Q: An aspartate in a surface loop of the target, a DUF2795 domain-containing protein, sits among residues from both chains of an antibody Fv. Here are the sequences.

Target: MAKANPVEIQKHLKGMDYPASKQELVQHAQKQGADRKVLSLLEQLPDNEEFENPTDVNKAISEIE

Starting Fv: VH: EVQLLESGGGLVQPGGSLRLSCAASGFTLSDYSMSWVRQAPGKGLEWVSAIRLYRGRTYYADSVKGRFTISRDNSKNTLYLQMNSLRDEDTAVYYCAKTYGVGKDDYSIDWGQGTLVTVSS VL: DIQMTQSPSSLSASVGDRVTITCQASQDILDNLNWYQQRPGKAPKLLIFEADKLKTGVPSRFSGSGSGTDFTFTISSLQPEDIATYYCQQIFSRPYTFGQGTKLEIK

Co-folded model of the target and the binder:
């Protein structure tokens, strides 16, 4: 399964105002023009968490598998 | 042309209240996260509060939590900071700042000219 | 909170000099660092975002570098209009803290 790397995901999260929920990350990435692969990864993040910073998002993405 | 014009500063006694306004022109305020940043005389910059683009969530520095309230009126394209229970350490120039917006790679940050708040007996 | 430490706190240089200011974060902030110029009596102005990206309209003598915890701001050839206080700010996590500032003066 091909996954976008953390660099590609963070490209679409520039300007994100943390802390952020999964829904906010997805909405922001959509408005920043993220493709289906990036959006699919963000949609797999835990629903009931807030991410405090970009590194927390990267860590959570790396744990999807 | 982006412009931010702060107003509402002045002299107030400790325990008093002020409401700051930031009139925005050249952009739609609801498309951006907005912040208040302050600078005490002769000191550096201190972030105070933000209202986020998404869902309008608000955030506060620990030093002002429970005393300050950020809000906006999109019909007037204006950001507000309600400051209650003012203390001597709140004396500063208060800047309004436009921060990151939607749908662009340009992470432009624009600042107003500031408005002075003096808290003194 | 992430502490941002600038060095030096002040400096004096001649027109044409290369000027270097550093900023150190108390934890890894990736490239989430902005540099601002504040002229006396004026509001801050963004010069550099994402550690090394020059904002449109900013003269090319200004540059930034670094990632992680150590960041550098450079003016390649100091001009008289560059007299200001310079600030770094992390935008990695709230609160988005600023460095203490570096006051730059012309000899």
């Amino acid at each position: 399964m091909a996954k976008a790397n953390p660099v590609e995901i963070q490209k679409h999260l520039k300007g994100m105002d943390y802390p952020a929920s999964k829904q906010e990350l997805v909405q922001h990435a959509q408005k920043q023009g993220a493709d289906r692969k990036v959006l699919s990864l963000l949609e797999q993040l835990p629903d009931n968490e807030e991410f405090e910073n970009p590194t927390d998002v990267n860590k959570a993405i790396s744990e999807i598998e | 042309e982006v412009q931010l014009l702060e107003s509402g500063g002045g002299l107030v006694q400790p325990g008093g209240s002020l409401r700051l306004s930031c009139a925005a022109s050249g952009f739609t305020l609801s498309d951006y996260s907005m912040s208040w940043v302050r600078q005490a005389p002769g000191k550096g910059l201190e972030w105070v509060s933000a209202i986020r683009l998404y869902r309008g969530r608000t955030y506060y520095a620990d030093s002002v939590k429970g005393r300050f309230t950020i809000s906006r009126d999109n019909s007037k394209n204006t950001l507000y900071l309600q400051m209650n229970s003012l203390r001597d350490e709140d004396t500063a120039v208060y800047y309004c700042a436009k921060t990151y917006g939607v749908g662009k790679d340009d992470y432009s940050i624009d600042w107003g000219q500031g408005t002075l708040v003096t808290v003194s007996s | 909170d992430i502490q941002m430490t600038q060095s030096p706190s002040s400096l004096s240089a001649s027109v044409g000099d290369r000027v270097t200011i550093t900023c150190q974060a108390s934890q890894d902030i990736l490239d989430n660092l902005n540099w601002y110029q504040q002229r006396p009596g004026k509001a801050p102005k963004l010069l550099i975002f994402e550690a090394d990206k020059l904002k449109t309209g900013v003269p090319s003598r200004f540059s930034g570098s670094g990632s992680g915890t150590d960041f550098t701001f450079t003016i390649s050839s100091l001009q008289p209009e560059d007299i200001a206080t310079y600030y770094c700010q992390q935008i990695f996590s709230r609160p988005y803290t600023f460095g203490q500032g570096t006051k730059l003066e012309i000899k």

How does the antibody meet that aspartate?

A: The structures and binding effects discussed here all come from prediction, not from measurement. HC and LC mark the antibody's heavy and light chains, each numbered sequentially, and residues with neither prefix belong to the target.

The aspartate is D17. It forms a salt bridge with LC R94 and hydrogen bonds with HC S33 and LC Y96, while HC R52 binds its backbone. Around it, K14, E24 and E50 form further salt bridges, and P19 and P54 offer nonpolar surface. Each mutant is built on and compared with the incumbent, the best design so far.

Q: LC N32, in CDR-L1, grazes P54, and LC Y96, in CDR-L3, hydrogen-bonds to D17 and the Y18 backbone. What does LC N32S + LC Y96S do?

A: The calculation disfavors it. No reliable model of the complex emerges, so the new contacts are unknown. Serine is probably too short to replace tyrosine beside D17, though either mutation could be responsible.

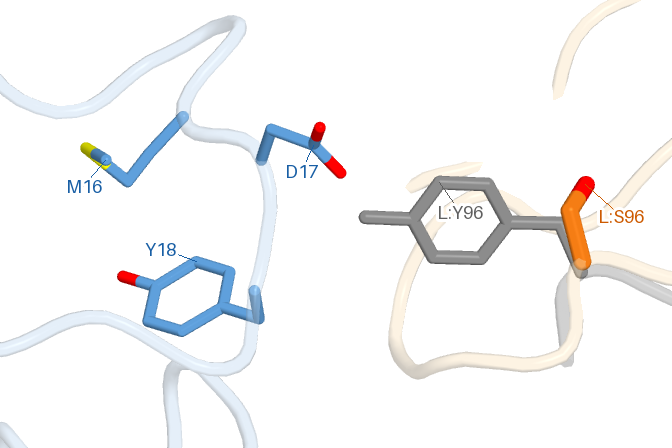
LC Y96S near target M16, D17 and Y18, with the old side chain gray, the new one orange and target residues blue. Throughout, dashed lines are the polar contacts of just the one model drawn; the description keeps to bonds found in a majority of the models.

Q: HC Y107, in CDR-H3, lies against K14 and G15 and hydrogen-bonds to the K14 backbone. How does HC Y107N fare?

A: It comes out about level, and the incumbent stays. The asparagine keeps no lasting contact with the target, which suggests that the tyrosine's interactions contribute little.

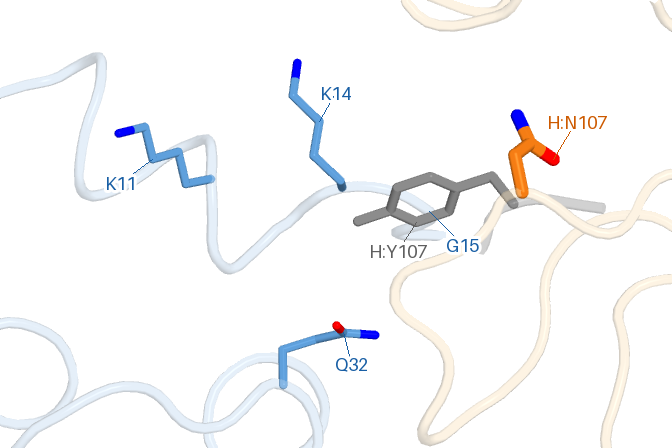
HC Y107N with target K11, K14, G15 and Q32.

Q: In CDR-H2, HC R52 bridges to E24, rests on P19 and hydrogen-bonds to the D17 and P19 backbone. HC R55 only skims S21, E24 and E50. What about HC R52K + HC R55N?

A: This mutant is favored and becomes the incumbent. HC K52 keeps the salt bridge and backbone bonds but now packs against D17. HC N55 just brushes E24, and HC Y107 loses its hold on K14 and G15. Lysine's compact charged tip may fit better among these oxygen atoms, but the gain belongs to the pair.

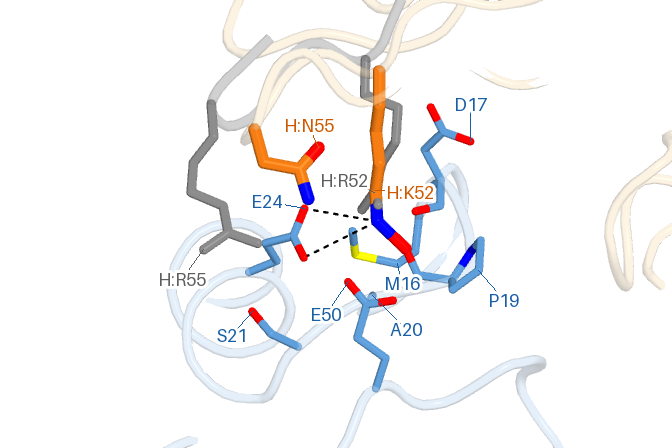
HC R52K + HC R55N with target D17, P19, E24 and their neighbors.

Q: HC K52 now links that backbone with E24, while LC S93 has marginal contact with E52 and N53. How is HC K52Y + LC S93Y received?

A: It is strongly disfavored, and the binder can no longer be placed with confidence. Tyrosine lacks the charge that lysine and arginine offer E24, and either new ring could crowd the interface. The two effects cannot be separated.

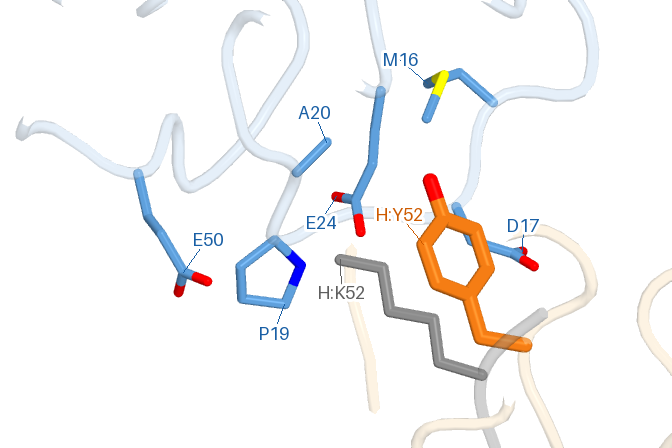
HC K52Y with target D17, P19, E24 and nearby residues.

Q: In CDR-L3, LC I91 has no stable target contact, and LC R94 pairs with D17 and hydrogen-bonds to the Y18 backbone. What comes of LC I91M + LC R94K?

A: The calculation favors the pair, and both carry forward. LC K94 makes the same interactions as the arginine, and LC M91 stays off the target. HC Y107 gains contacts with K14 and Q32, while HC K52 loses its bond to the D17 backbone. A subtle adjustment of the loop is plausible, but the contacts do not settle the cause.

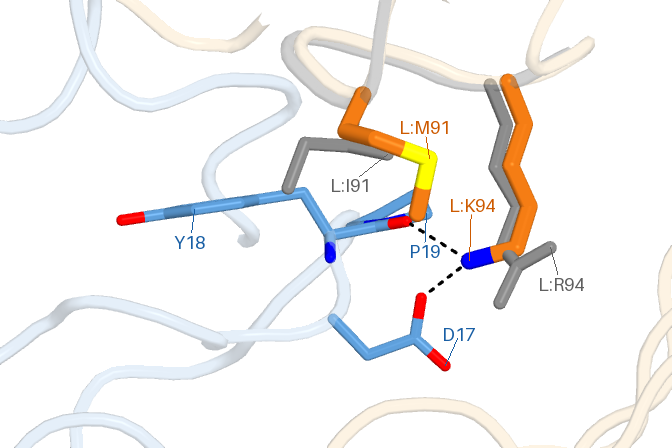
LC I91M + LC R94K with target D17, Y18 and P19.

Q: HC G101, in CDR-H3, makes glancing contact with H28. Does HC G101A matter?

A: The calculation is essentially indifferent, so glycine remains. The alanine has no persistent target contact, although HC V102 now meets H28 and HC K52 recovers its D17 backbone bond. The loop apparently tolerates a methyl group here.

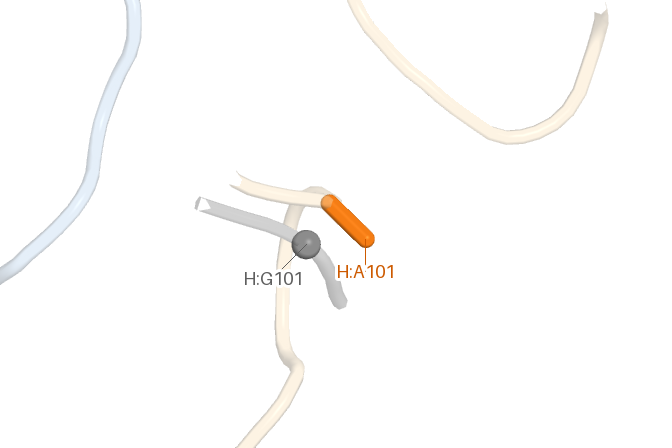
HC G101A, with no target residue close enough to be drawn.

Q: HC Y107 currently packs against K14 and hydrogen-bonds to Q32. LC F92, in CDR-L3, covers N53, P54 and T55. What happens with HC Y107H + LC F92L?

A: That combination is disfavored. The histidine only grazes G15, the leucine reaches N53 and P54 but not T55, and HC Y100 picks up D17. Since replacing HC Y107 was harmless earlier, the lost phenyl ring is the likelier cause: a flat ring can span a proline and its neighbors more fully than leucine can.

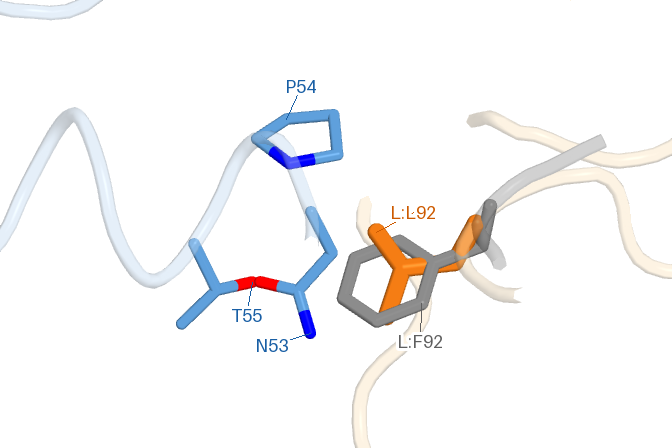
LC F92L with target N53, P54 and T55.

Q: LC K53, in CDR-L2, has no regular partner on the target. What is the prediction for LC K53S?

A: Little changes, and the mutation is not kept. Serine has no partner either, so the position seems peripheral. A backbone hydrogen bond from HC D105 to Q32 appears without evident benefit.

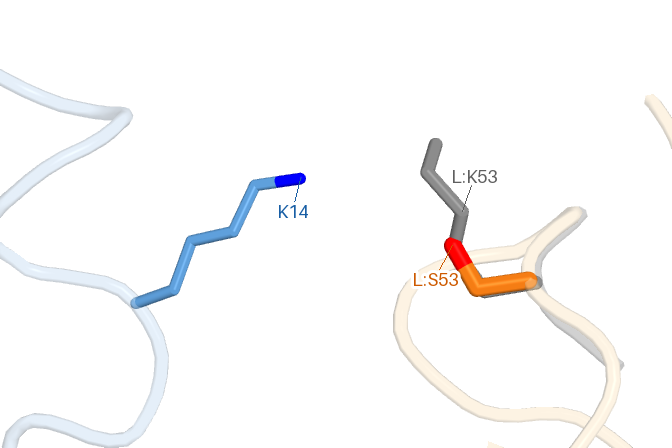
LC K53S with target K14.

Q: HC S33, in CDR-H1, hydrogen-bonds to D17, and LC L30, in CDR-L1, sits at the fringe of P54, T55 and N58. How about HC S33Y + LC L30H?

A: The calculation disfavors it by a wide margin. The tyrosine presses against D17 without a hydrogen bond, while the histidine stays at the fringe. HC K52 gains bonds to D17, but HC Y107 loses K14 and Q32, and LC F92 loses T55. A bulky ring displacing the aspartate's small polar partner is the likely problem, though it is not tested alone.

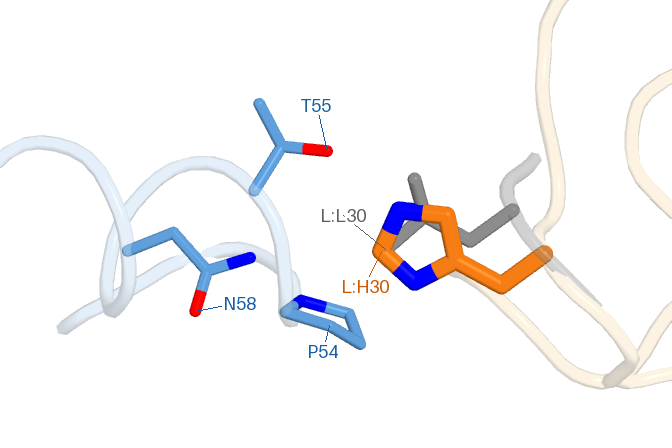
LC L30H with target P54, T55 and N58.

Q: LC K94 holds D17 by a salt bridge and the Y18 backbone by a hydrogen bond. Where does LC K94V land?

A: On the disfavored side. Valine packs against P19 and gives up both polar interactions, although HC K52 regains the D17 backbone. Nonpolar contact seems a poor exchange for a charge beside an enclosed carboxylate.

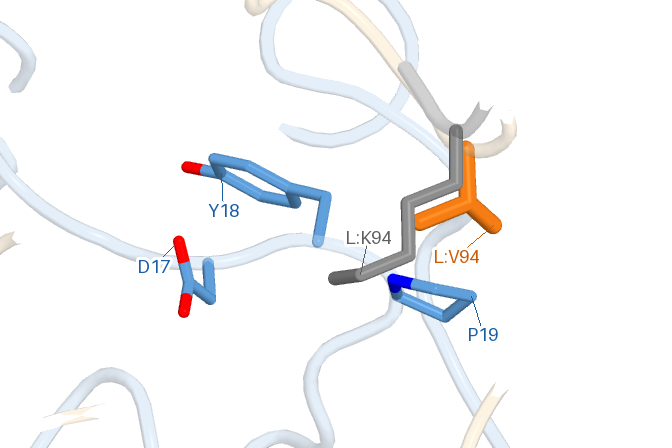
LC K94V with target D17, Y18 and P19.

Q: LC Y96 donates a hydrogen bond to D17 in the incumbent. What does the calculation make of LC Y96W?

A: It favors the tryptophan, which is retained. The indole packs against D17 with no hydrogen bond, and HC K52 again binds the D17 backbone. Filling this space may matter more than supplying a hydroxyl, which would also fit the setback with the earlier serine-containing mutant.

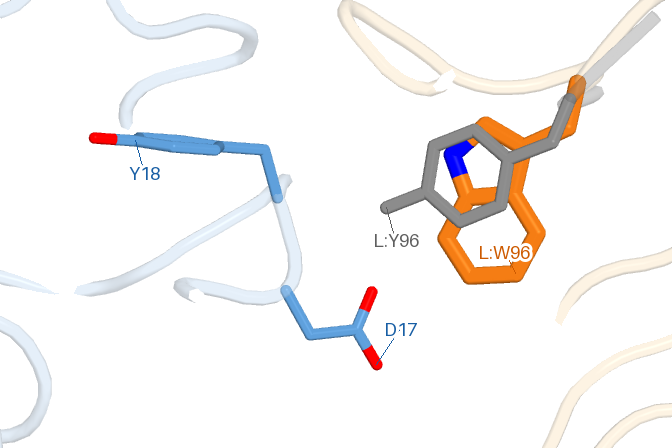
LC Y96W with target D17 and Y18.

Q: With that tryptophan nearby, LC K94 still engages D17 and the Y18 backbone. What about the reversion LC K94R?

A: Arginine is disfavored here. It preserves the salt bridge but loses the Y18 bond, while HC Y54 gains contact with H28. Together with the valine result, this suggests that both charge and shape count, with lysine better able to reach both partners in this setting.

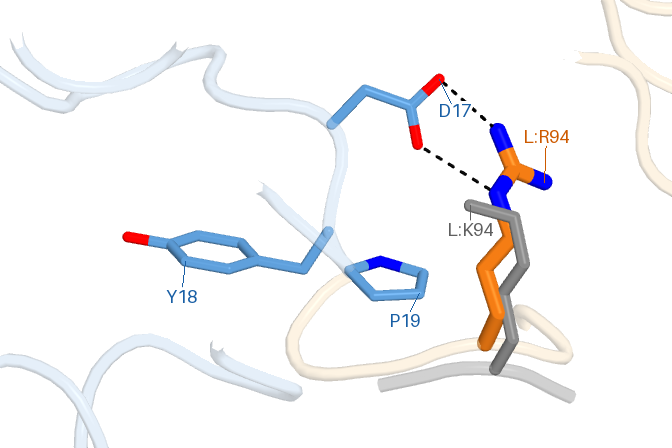
LC K94R with target D17, Y18 and P19.

Q: HC Y100, in CDR-H3, lies against G15 and D17. What is the outcome of HC Y100L?

A: The leucine is favored, giving a new incumbent. It touches the same residues, and HC Y54 gains a hydrogen bond to Q23. A smaller aliphatic side chain may sit more comfortably against the loop, though the contacts alone do not show why.

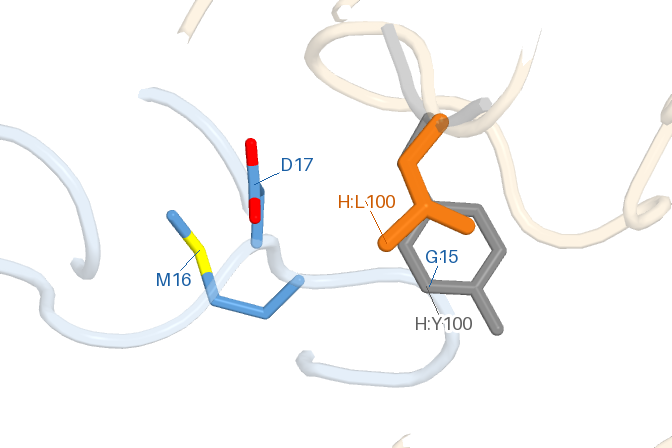
HC Y100L with target G15, M16 and D17.

Q: In CDR-H2, HC L53 makes no sustained target contact and HC R57 forms a salt bridge with E50. How does HC L53F + HC R57K compare?

A: It is neither favored nor disfavored, so neither mutation stays. The phenylalanine merely brushes D17, and lysine maintains the bridge to E50, presumably leaving the interface much as it was.

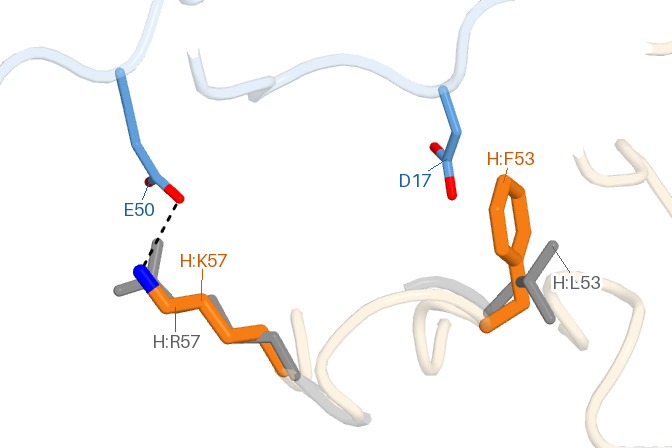
HC L53F + HC R57K with target D17 and E50.

Q: HC R57 still pairs with E50, and LC F92 spans N53, P54 and T55. What follows from HC R57N + LC F92V?

A: This mutant is heavily disfavored. Asparagine hardly reaches E50, and valine retains only P54. The bonds from HC K52 to the D17 backbone and from HC Y54 to Q23 also disappear. Losing both a salt bridge and a broad packing surface probably explains the drop, in unknown proportions.

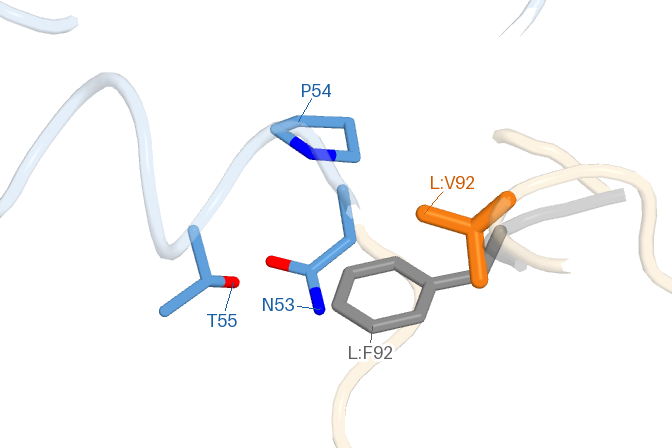
LC F92V with target N53, P54 and T55.

Q: HC V102, in CDR-H3, rests on Q27 and K31 of a target helix. What does HC V102S bring?

A: No real shift, and valine is kept. Serine hydrogen-bonds to K31, as does HC Y54, which leaves Q23 and E24. The HC G103 backbone switches from H28 to Q32. These gains and losses appear to cancel.

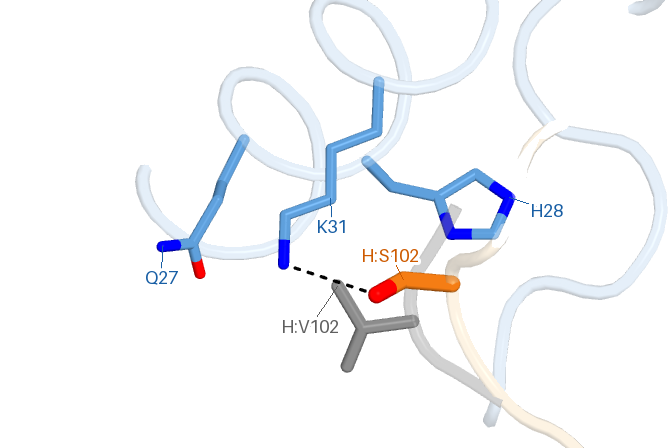
HC V102S with target Q27, H28 and K31.

Q: HC R57 bridges to E50. What does HC R57K do by itself?

A: The calculation rates it on a par with the incumbent, which stands. Lysine keeps the bridge and also packs against E50, so either cation seems to serve.

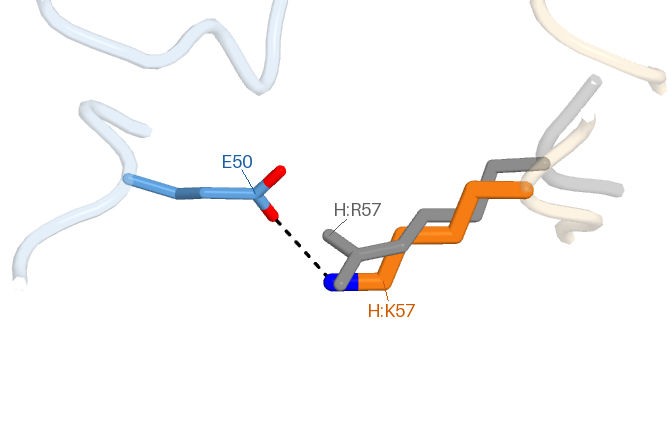
HC R57K with target E50.

Q: Besides that bridge from HC R57, there is HC Y107, now touching only G15. What of HC R57K + HC Y107I?

A: The result is about even, and neither mutation is adopted. Lysine holds E50 and isoleucine takes over at G15, while the HC K52 bond to the D17 backbone and the HC Y54 bond to Q23 drop out. Once more, HC position 107 seems not to need a ring.

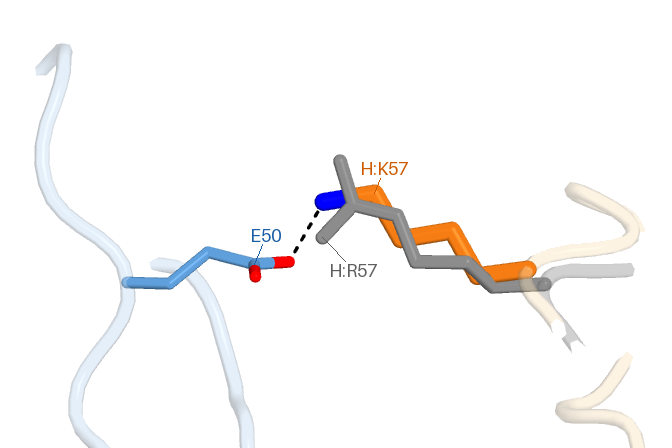
HC R57K with target E50.

Q: Which design is best overall?

A: The incumbent carrying HC R52K + HC R55N + HC Y100L + LC I91M + LC R94K + LC Y96W. The calculation favors it greatly over the start and models its interface with confidence.

Final Fv: VH: EVQLLESGGGLVQPGGSLRLSCAASGFTLSDYSMSWVRQAPGKGLEWVSAIKLYNGRTYYADSVKGRFTISRDNSKNTLYLQMNSLRDEDTAVYYCAKTLGVGKDDYSIDWGQGTLVTVSS VL: DIQMTQSPSSLSASVGDRVTITCQASQDILDNLNWYQQRPGKAPKLLIFEADKLKTGVPSRFSGSGSGTDFTFTISSLQPEDIATYYCQQMFSKPWTFGQGTKLEIK

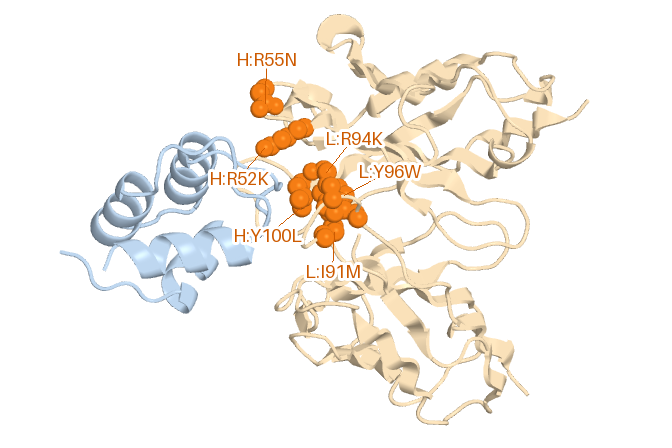
The whole final complex, with the target pale blue, the binder pale orange and side chains that differ from the start as orange spheres.

Q: What does this target want from a binder?

A: Above all, the predictions favor a close fit around D17: lysine at LC 94 for its charge and the adjacent Y18 backbone, tryptophan at LC 96 and leucine at HC 100 for packing, and probably a small hydrogen-bond donor at HC 33.

Farther out, they favor cations facing the target's glutamates, with lysine at HC 52 for E24 and either arginine or lysine at HC 57 for E50. Phenylalanine at LC 92 best covers N53 through T55. The evidence for these positions, as for HC 33, rests largely on paired mutations. HC 101, 102 and 107 and LC 53 tolerate the substitutions tried.

The changes to avoid, as computed, are valine or arginine at LC 94 and, less certainly, bulky rings at HC 33 or 52, loss of the charge at HC 57, and smaller side chains at LC 92 or 96.